The target was an ABM domain-containing protein from Alphaproteobacteria.

Target sequence: MQQDAVIEWAPFRTKPGVTAEAVIAAADEVQKDFLAHQPGFVSRELLRGGDGEWTDLVVWESRAAVDAAMQKVADDPVCGRYFSLMDMGEHRTAAYSCLGG

Starting nanobody, numbered sequentially along the chain: QVQLQESGGGLVQPGGSLRLSCAASGRIFNIISASWFRQAPGKEREFVATAYWLSGSTFYADSVQGRFTVSRDNAKNTVYLQMNSLKPEDTAVYYCAIAQLLTPFKARLYWGQGTQVTVSS

Predicted structure:
Amino acid sequence: MQQDAVIEWAPFRTKPGVTAEAVIAAADEVQKDFLAHQPGFVSRELLRGGDGEWTDLVVWESRAAVDAAMQKVADDPVCGRYFSLMDMGEHRTAAYSCLGG
Amino acid sequence: QVQLQESGGGLVQPGGSLRLSCAASGRIFNIISASWFRQAPGKEREFVATAYWLSGSTFYADSVQGRFTVSRDNAKNTVYLQMNSLKPEDTAVYYCAIAQLLTPFKARLYWGQGTQVTVSS
Repeated sequence: MQQDAVIEWAPFRTKPGVTAEAVIAAADEVQKDFLAHQPGFVSRELLRGGDGEWTDLVVWESRAAVDAAMQKVADDPVCGRYFSLMDMGEHRTAAYSCLGG
Repeated sequence: QVQLQESGGGLVQPGGSLRLSCAASGRIFNIISASWFRQAPGKEREFVATAYWLSGSTFYADSVQGRFTVSRDNAKNTVYLQMNSLKPEDTAVYYCAIAQLLTPFKARLYWGQGTQVTVSS
């Protein structure tokens, strides 16, 4: 059997001083305690870039599965601890706009 | 067309071992992951293990960590699940799923038809 599936790319940067080991440990908790229990979850791979850059690559069976999981993320304490490691500022968007062209 | 075929299931006593295989009938390019799931009667499908192509790493559910090992043989287009120290709660139909990258936002997911594993004295 085959079906079309959805890929979620979630790039992020870490706050200053956050170690790779801390990111890996928190990401593992999210997979074990949140993602693995979500209907339609297939797989998650944590990819490491350079200089505090990371990406979660997540495969889901459907858009509906992604949407349902995203509704739960804001209230999940394990996801919250993971997000606390991330630089969530809006300055990247503002800086891109200021580069103007 | 690509089809997945699981094999290696059967009846085994507690503490025993089985090796499941998931063989693709054709070639699948741009693989993201190969995963094993299981489903016991009356229960929801449960994640078991994944092997990743980009990082080369693996990931396991807590219930099987240390007992199961996922591996792959790219020359044979086959993924394996080595299952050791089997327990009655491991009884289920085991399914493999292979995810193929199509675009940055879309994948194609292939499922096998399942193989029964029964752990009973």

Every structure and every verdict on binding here came from computation, and none was measured.

The first variant was S35F+F59H. The nanobody's S35, in CDR1, only grazed target V42 and S43, while its F59, in CDR2, rested against D28, Q31 and K32 on a target helix. The pair was predicted to be strongly deleterious, and no reliable bound structure emerged. Crowding at position 35 or lost packing at 59 could have been responsible.

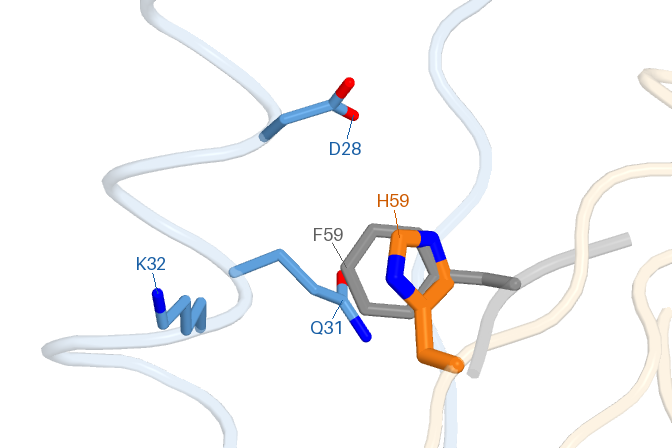
F59H beside target D28, Q31 and K32, with the old side chain in gray, the new one in orange and target residues in blue. In every panel, a dashed line is a polar contact in that particular model; a bond that most other predictions lack is treated as absent in the text.

T50P changed a CDR2 threonine that lightly brushed target V42 and S43. It was predicted to be deleterious. Proline made no lasting contact, and although the nanobody gained contacts with target F41 and V42, it lost packing against K32 and E45. Proline lacks a backbone NH and may have distorted the strand supporting CDR2.

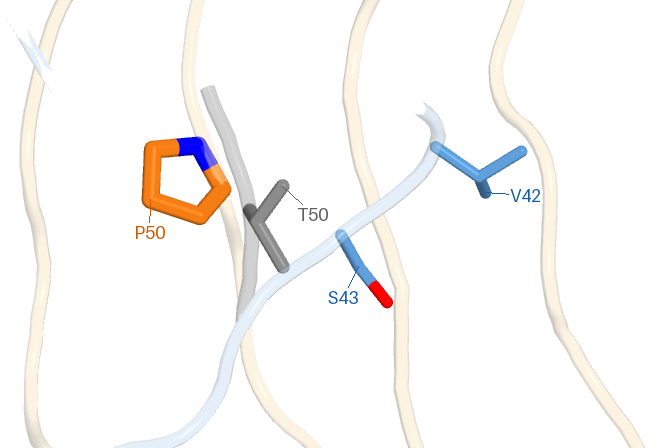
T50P near target V42 and S43.

In CDR2, S55V replaced a serine that packed against target E45 and hydrogen-bonded to it through both backbone and side chain. The prediction was deleterious. Valine kept the packing and the backbone bond, and neighboring binder L54 picked up contacts with E45, but these apparently did not make up for the missing hydroxyl.

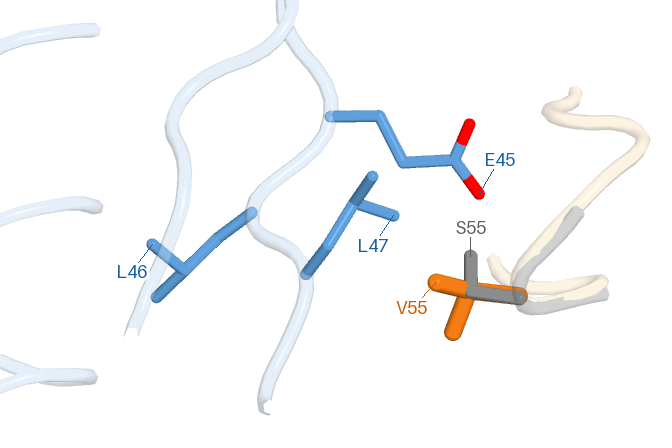
S55V with target E45, L46 and L47.

L54R+F105L altered a CDR2 leucine lying against target L47 and a CDR3 phenylalanine whose backbone paired with that of target I7. This variant was predicted to be strongly deleterious and could not be placed confidently on the target. A charge beside the hydrophobic L47 may have been costly, though the two mutations were not tested separately.

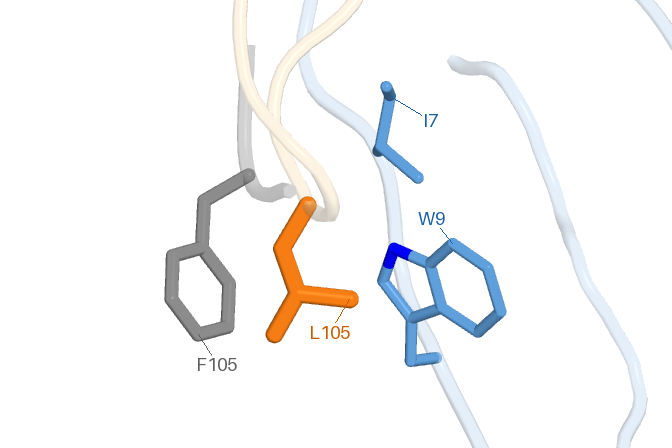
F105L laid onto the parent's pose, with target I7 and W9.

P104I+F105G changed adjacent CDR3 residues, whose backbones hydrogen-bonded to target W9 and I7, respectively. The combination was predicted to be beneficial and became the parent sequence, the base for further mutations. G105 kept the backbone pairing with I7, while I104 only skimmed W9. No added contact explained the gain; perhaps the more flexible loop settled more easily along the target strand.

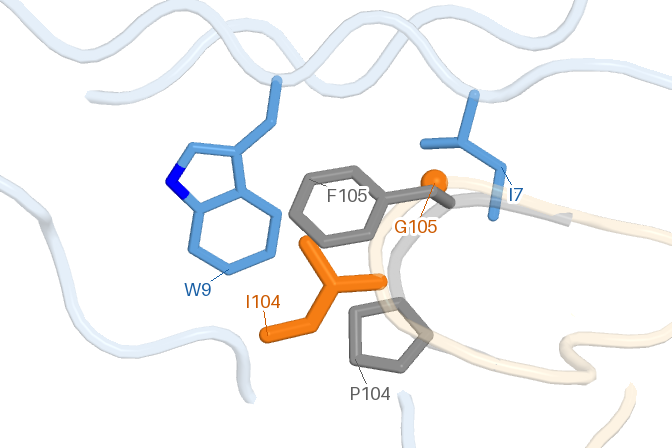
P104I+F105G alongside target I7 and W9.

I28T fell on a CDR1 residue with no persistent target contact. It was predicted to be deleterious. Threonine made no such contact either, so the interface offered no explanation.

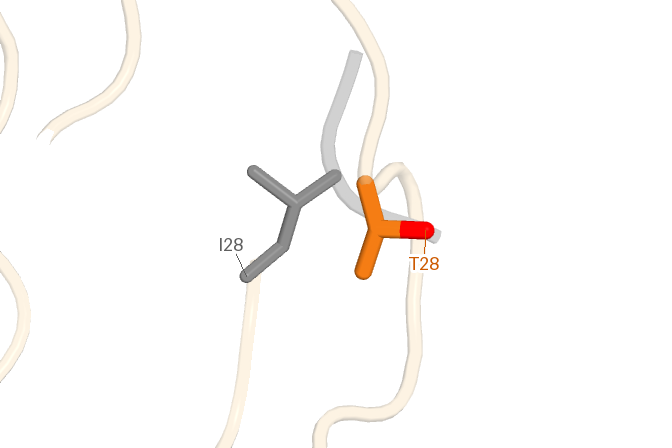
I28T, with no target residue close enough to draw.

S33D+I104T replaced a CDR1 serine hydrogen-bonded to target S43, along with the CDR3 isoleucine that skimmed target W9. The predicted effect was strongly deleterious, with no dependable model of the complex. Burying a charge at position 33 was a plausible cause, but I104T could have contributed.

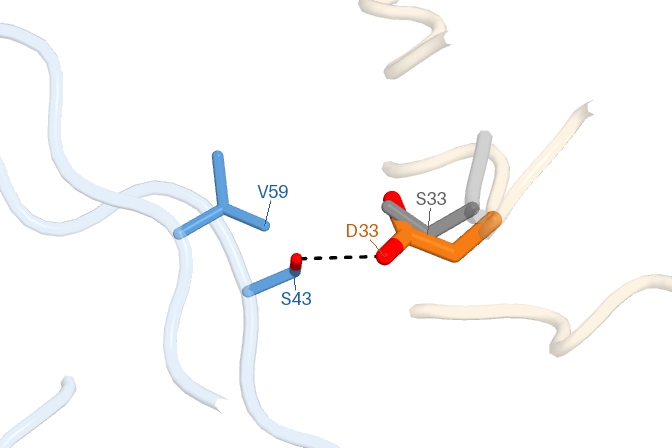
S33D with target S43 and V59.

Next came S35D+L54F. Binder S35 sat at the edge of contact with target V42 and S43, and binder L54 had no steady partner in this parent sequence. The variant was predicted to be strongly deleterious and yielded no trustworthy pose. Both variants that enlarged S35 had now lost the pose, suggesting limited room there, although each carried a second mutation.

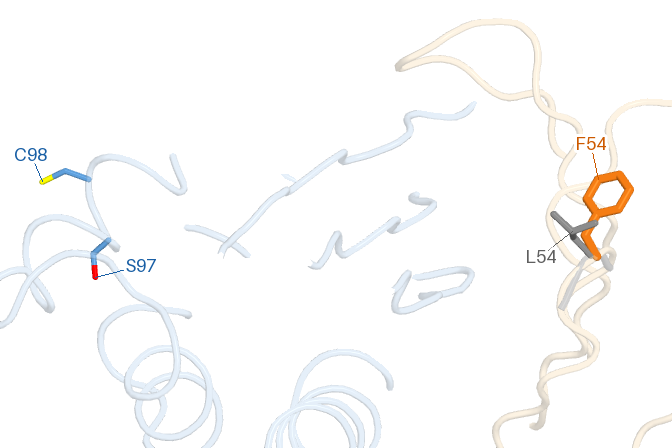
L54F with target S97 and C98.

N30F+F59S combined a change at a noncontacting CDR1 position with removal of the CDR2 ring that lay against target D28, Q31 and K32. Together they were predicted to be deleterious. S59 formed a hydrogen bond to target Q31, and binder Q65 formed one to K32. These polar contacts may have been a poor exchange for broad aromatic packing, though N30F could not be ruled out.

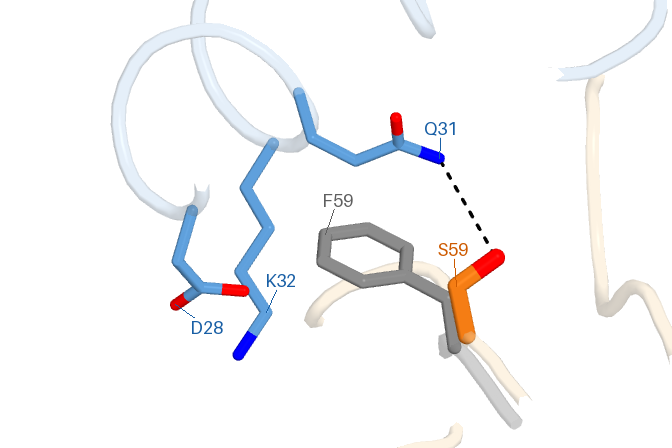
F59S facing target D28, Q31 and K32.

F29S removed a CDR1 ring that had no regular contact with the target. Predicted to be beneficial, it joined the parent sequence. Serine also stayed out of contact, but binder V2 gained a backbone hydrogen bond to target Q2. The effect was probably indirect, perhaps a repositioning of the nanobody's N-terminus.

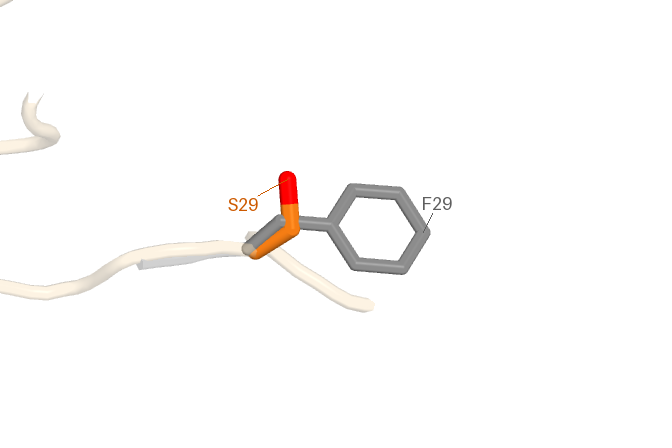
F29S, with no target residue within drawing range.

In Y52L+G105L, the CDR2 tyrosine had packed against target R44 and E45 and hydrogen-bonded to the R44 backbone, while the CDR3 glycine had paired with target I7. The outcome was predicted to be deleterious. L105 preserved the pairing and L52 the packing, but the bond to R44 disappeared. Elsewhere, contacts with target E45 grew and packing on K32 diminished. The lost hydrogen bond was a reasonable suspect, as was the added bulk at 105.

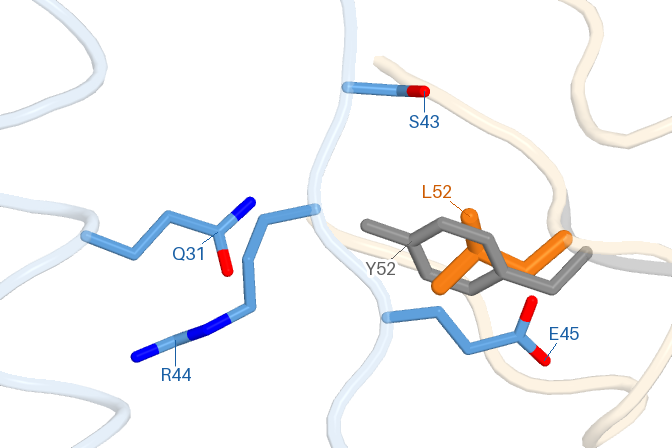
Y52L among target Q31, S43, R44 and E45.

A99G trimmed away a CDR3 methyl group that touched target V59. This was predicted to be strongly deleterious. Glycine lost that contact, binder I32 also came off V59, and hydrogen bonds to target Q2 and Q3 were lost. New contacts with target D4, F41 and E61 did not compensate. The alanine probably both filled a small hydrophobic space and steadied the loop.

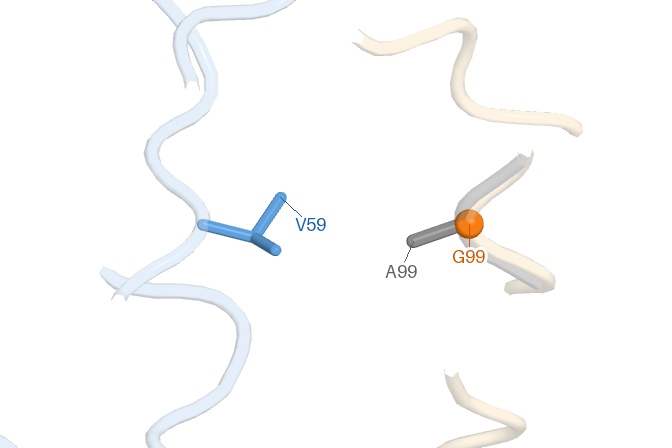
A99G next to target V59.

A107R changed a CDR3 alanine that paired backbone to backbone with target A5 and nestled against I7. It was predicted to be strongly deleterious, leaving no convincing bound arrangement. A long, charged side chain likely could not fit where the chains ran so close together.

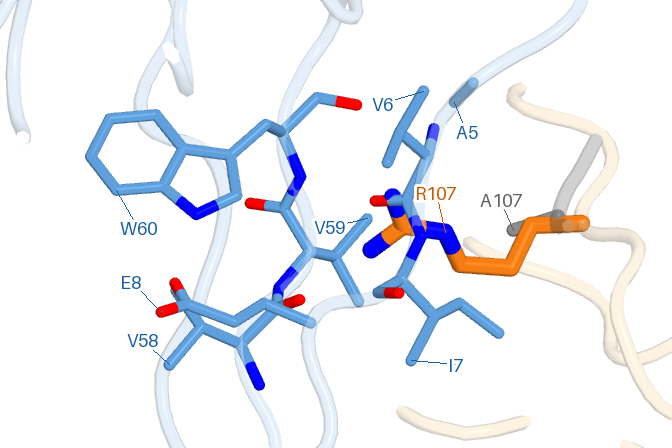
A107R laid onto the parent's pose, with target residues including A5, I7 and V59.

I32L+G105S altered the CDR1 isoleucine packed against target I7 and V59, plus the CDR3 glycine paired with I7. The prediction was strongly deleterious, and the complex could not be modelled with confidence. The patch may have required isoleucine's particular shape, or the loop may have needed glycine's freedom.

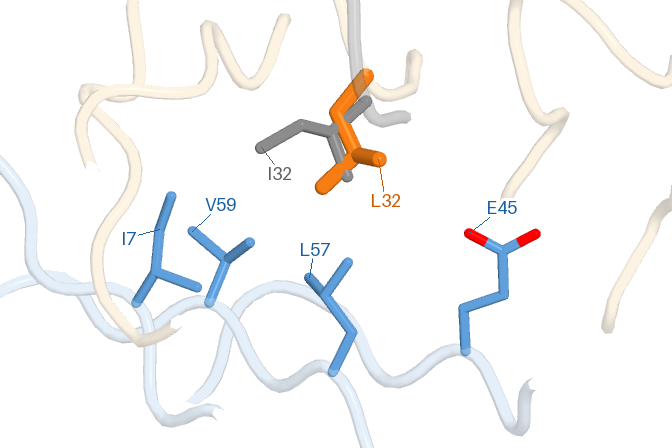
I32L laid onto the parent's pose, with target I7, E45, L57 and V59.

S55D returned to the CDR2 serine whose backbone and hydroxyl bonded to target E45. It was predicted to be strongly deleterious. Aspartate kept only the backbone bond and placed a negative charge beside the glutamate, and binder V2 lost its bond to target Q2. Repulsion on top of the missing hydroxyl would explain a larger penalty than valine's.

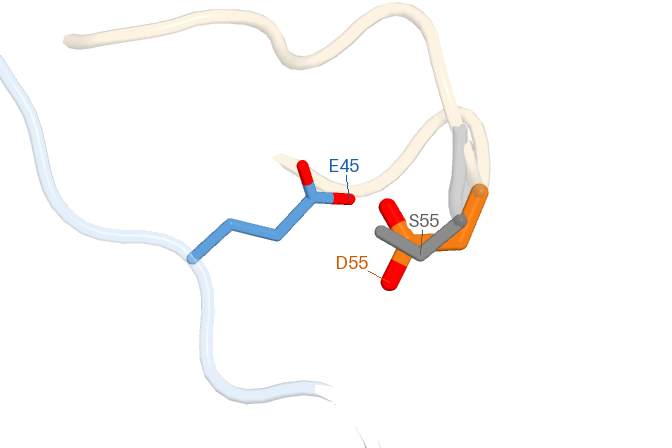
S55D beside target E45.

Y52N replaced the CDR2 tyrosine that lay against target R44 and E45 and bonded to the R44 backbone. The mutation was predicted to be beneficial and was kept. Asparagine retained that hydrogen bond and the E45 packing, while binder L54 gained contacts with E45 and binder F47 met target F41. A smaller polar residue may have let the surfaces draw closer while preserving the bond that leucine could not make.

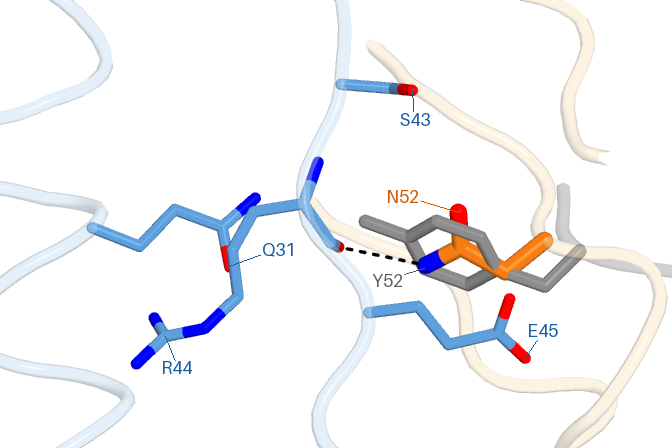
Y52N among target Q31, S43, R44 and E45.

The best design overall carried F29S+Y52N+P104I+F105G. Relative to the start, this set was predicted to be strongly beneficial, and the interface was modelled with confidence.

Final sequence: QVQLQESGGGLVQPGGSLRLSCAASGRISNIISASWFRQAPGKEREFVATANWLSGSTFYADSVQGRFTVSRDNAKNTVYLQMNSLKPEDTAVYYCAIAQLLTIGKARLYWGQGTQVTVSS

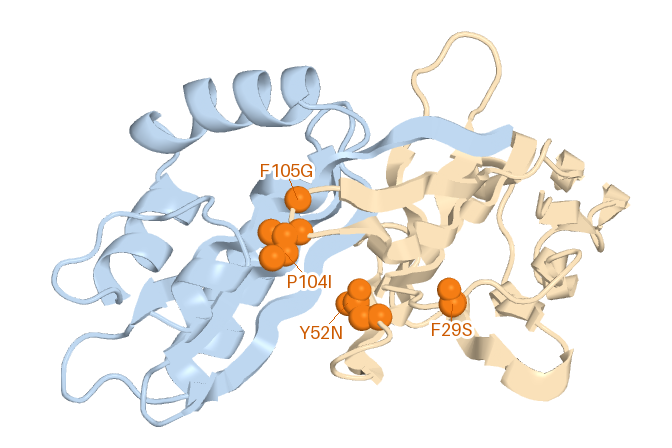
The final complex, with the target in pale blue, the nanobody in pale orange and the side chains that differ from the start as orange spheres.

Against this target, the predictions favored a binder that paired its backbone with the N-terminal strand, using G105, A107, L109 and W111 to meet target I7, A5, Q3 and M1. Beside that pairing, they favored closely fitting hydrophobic side chains, with binder I32, A99 and A107 covering the patch around target I7 and V59. Along target V42 to E45, the preferred binder residues were small, neutral hydrogen bonders: S33, S35, N52 and S55. The aromatic binder F59 covered the target helix, and framework R45 and D62 formed salt bridges with target E61 and K32.

The predictions also favored isoleucine and glycine together at binder 104 and 105, and I28 and S29 away from the interface, for reasons the contacts left unclear. They argued against losing the hydroxyl at binder 55, especially for an acid, and against proline at 50, glycine at 99 or arginine at 107. More tentatively, since the evidence came from paired mutations, they disfavored bulk or charge at binder 33 and 35 and replacement of I32, L54 or F59.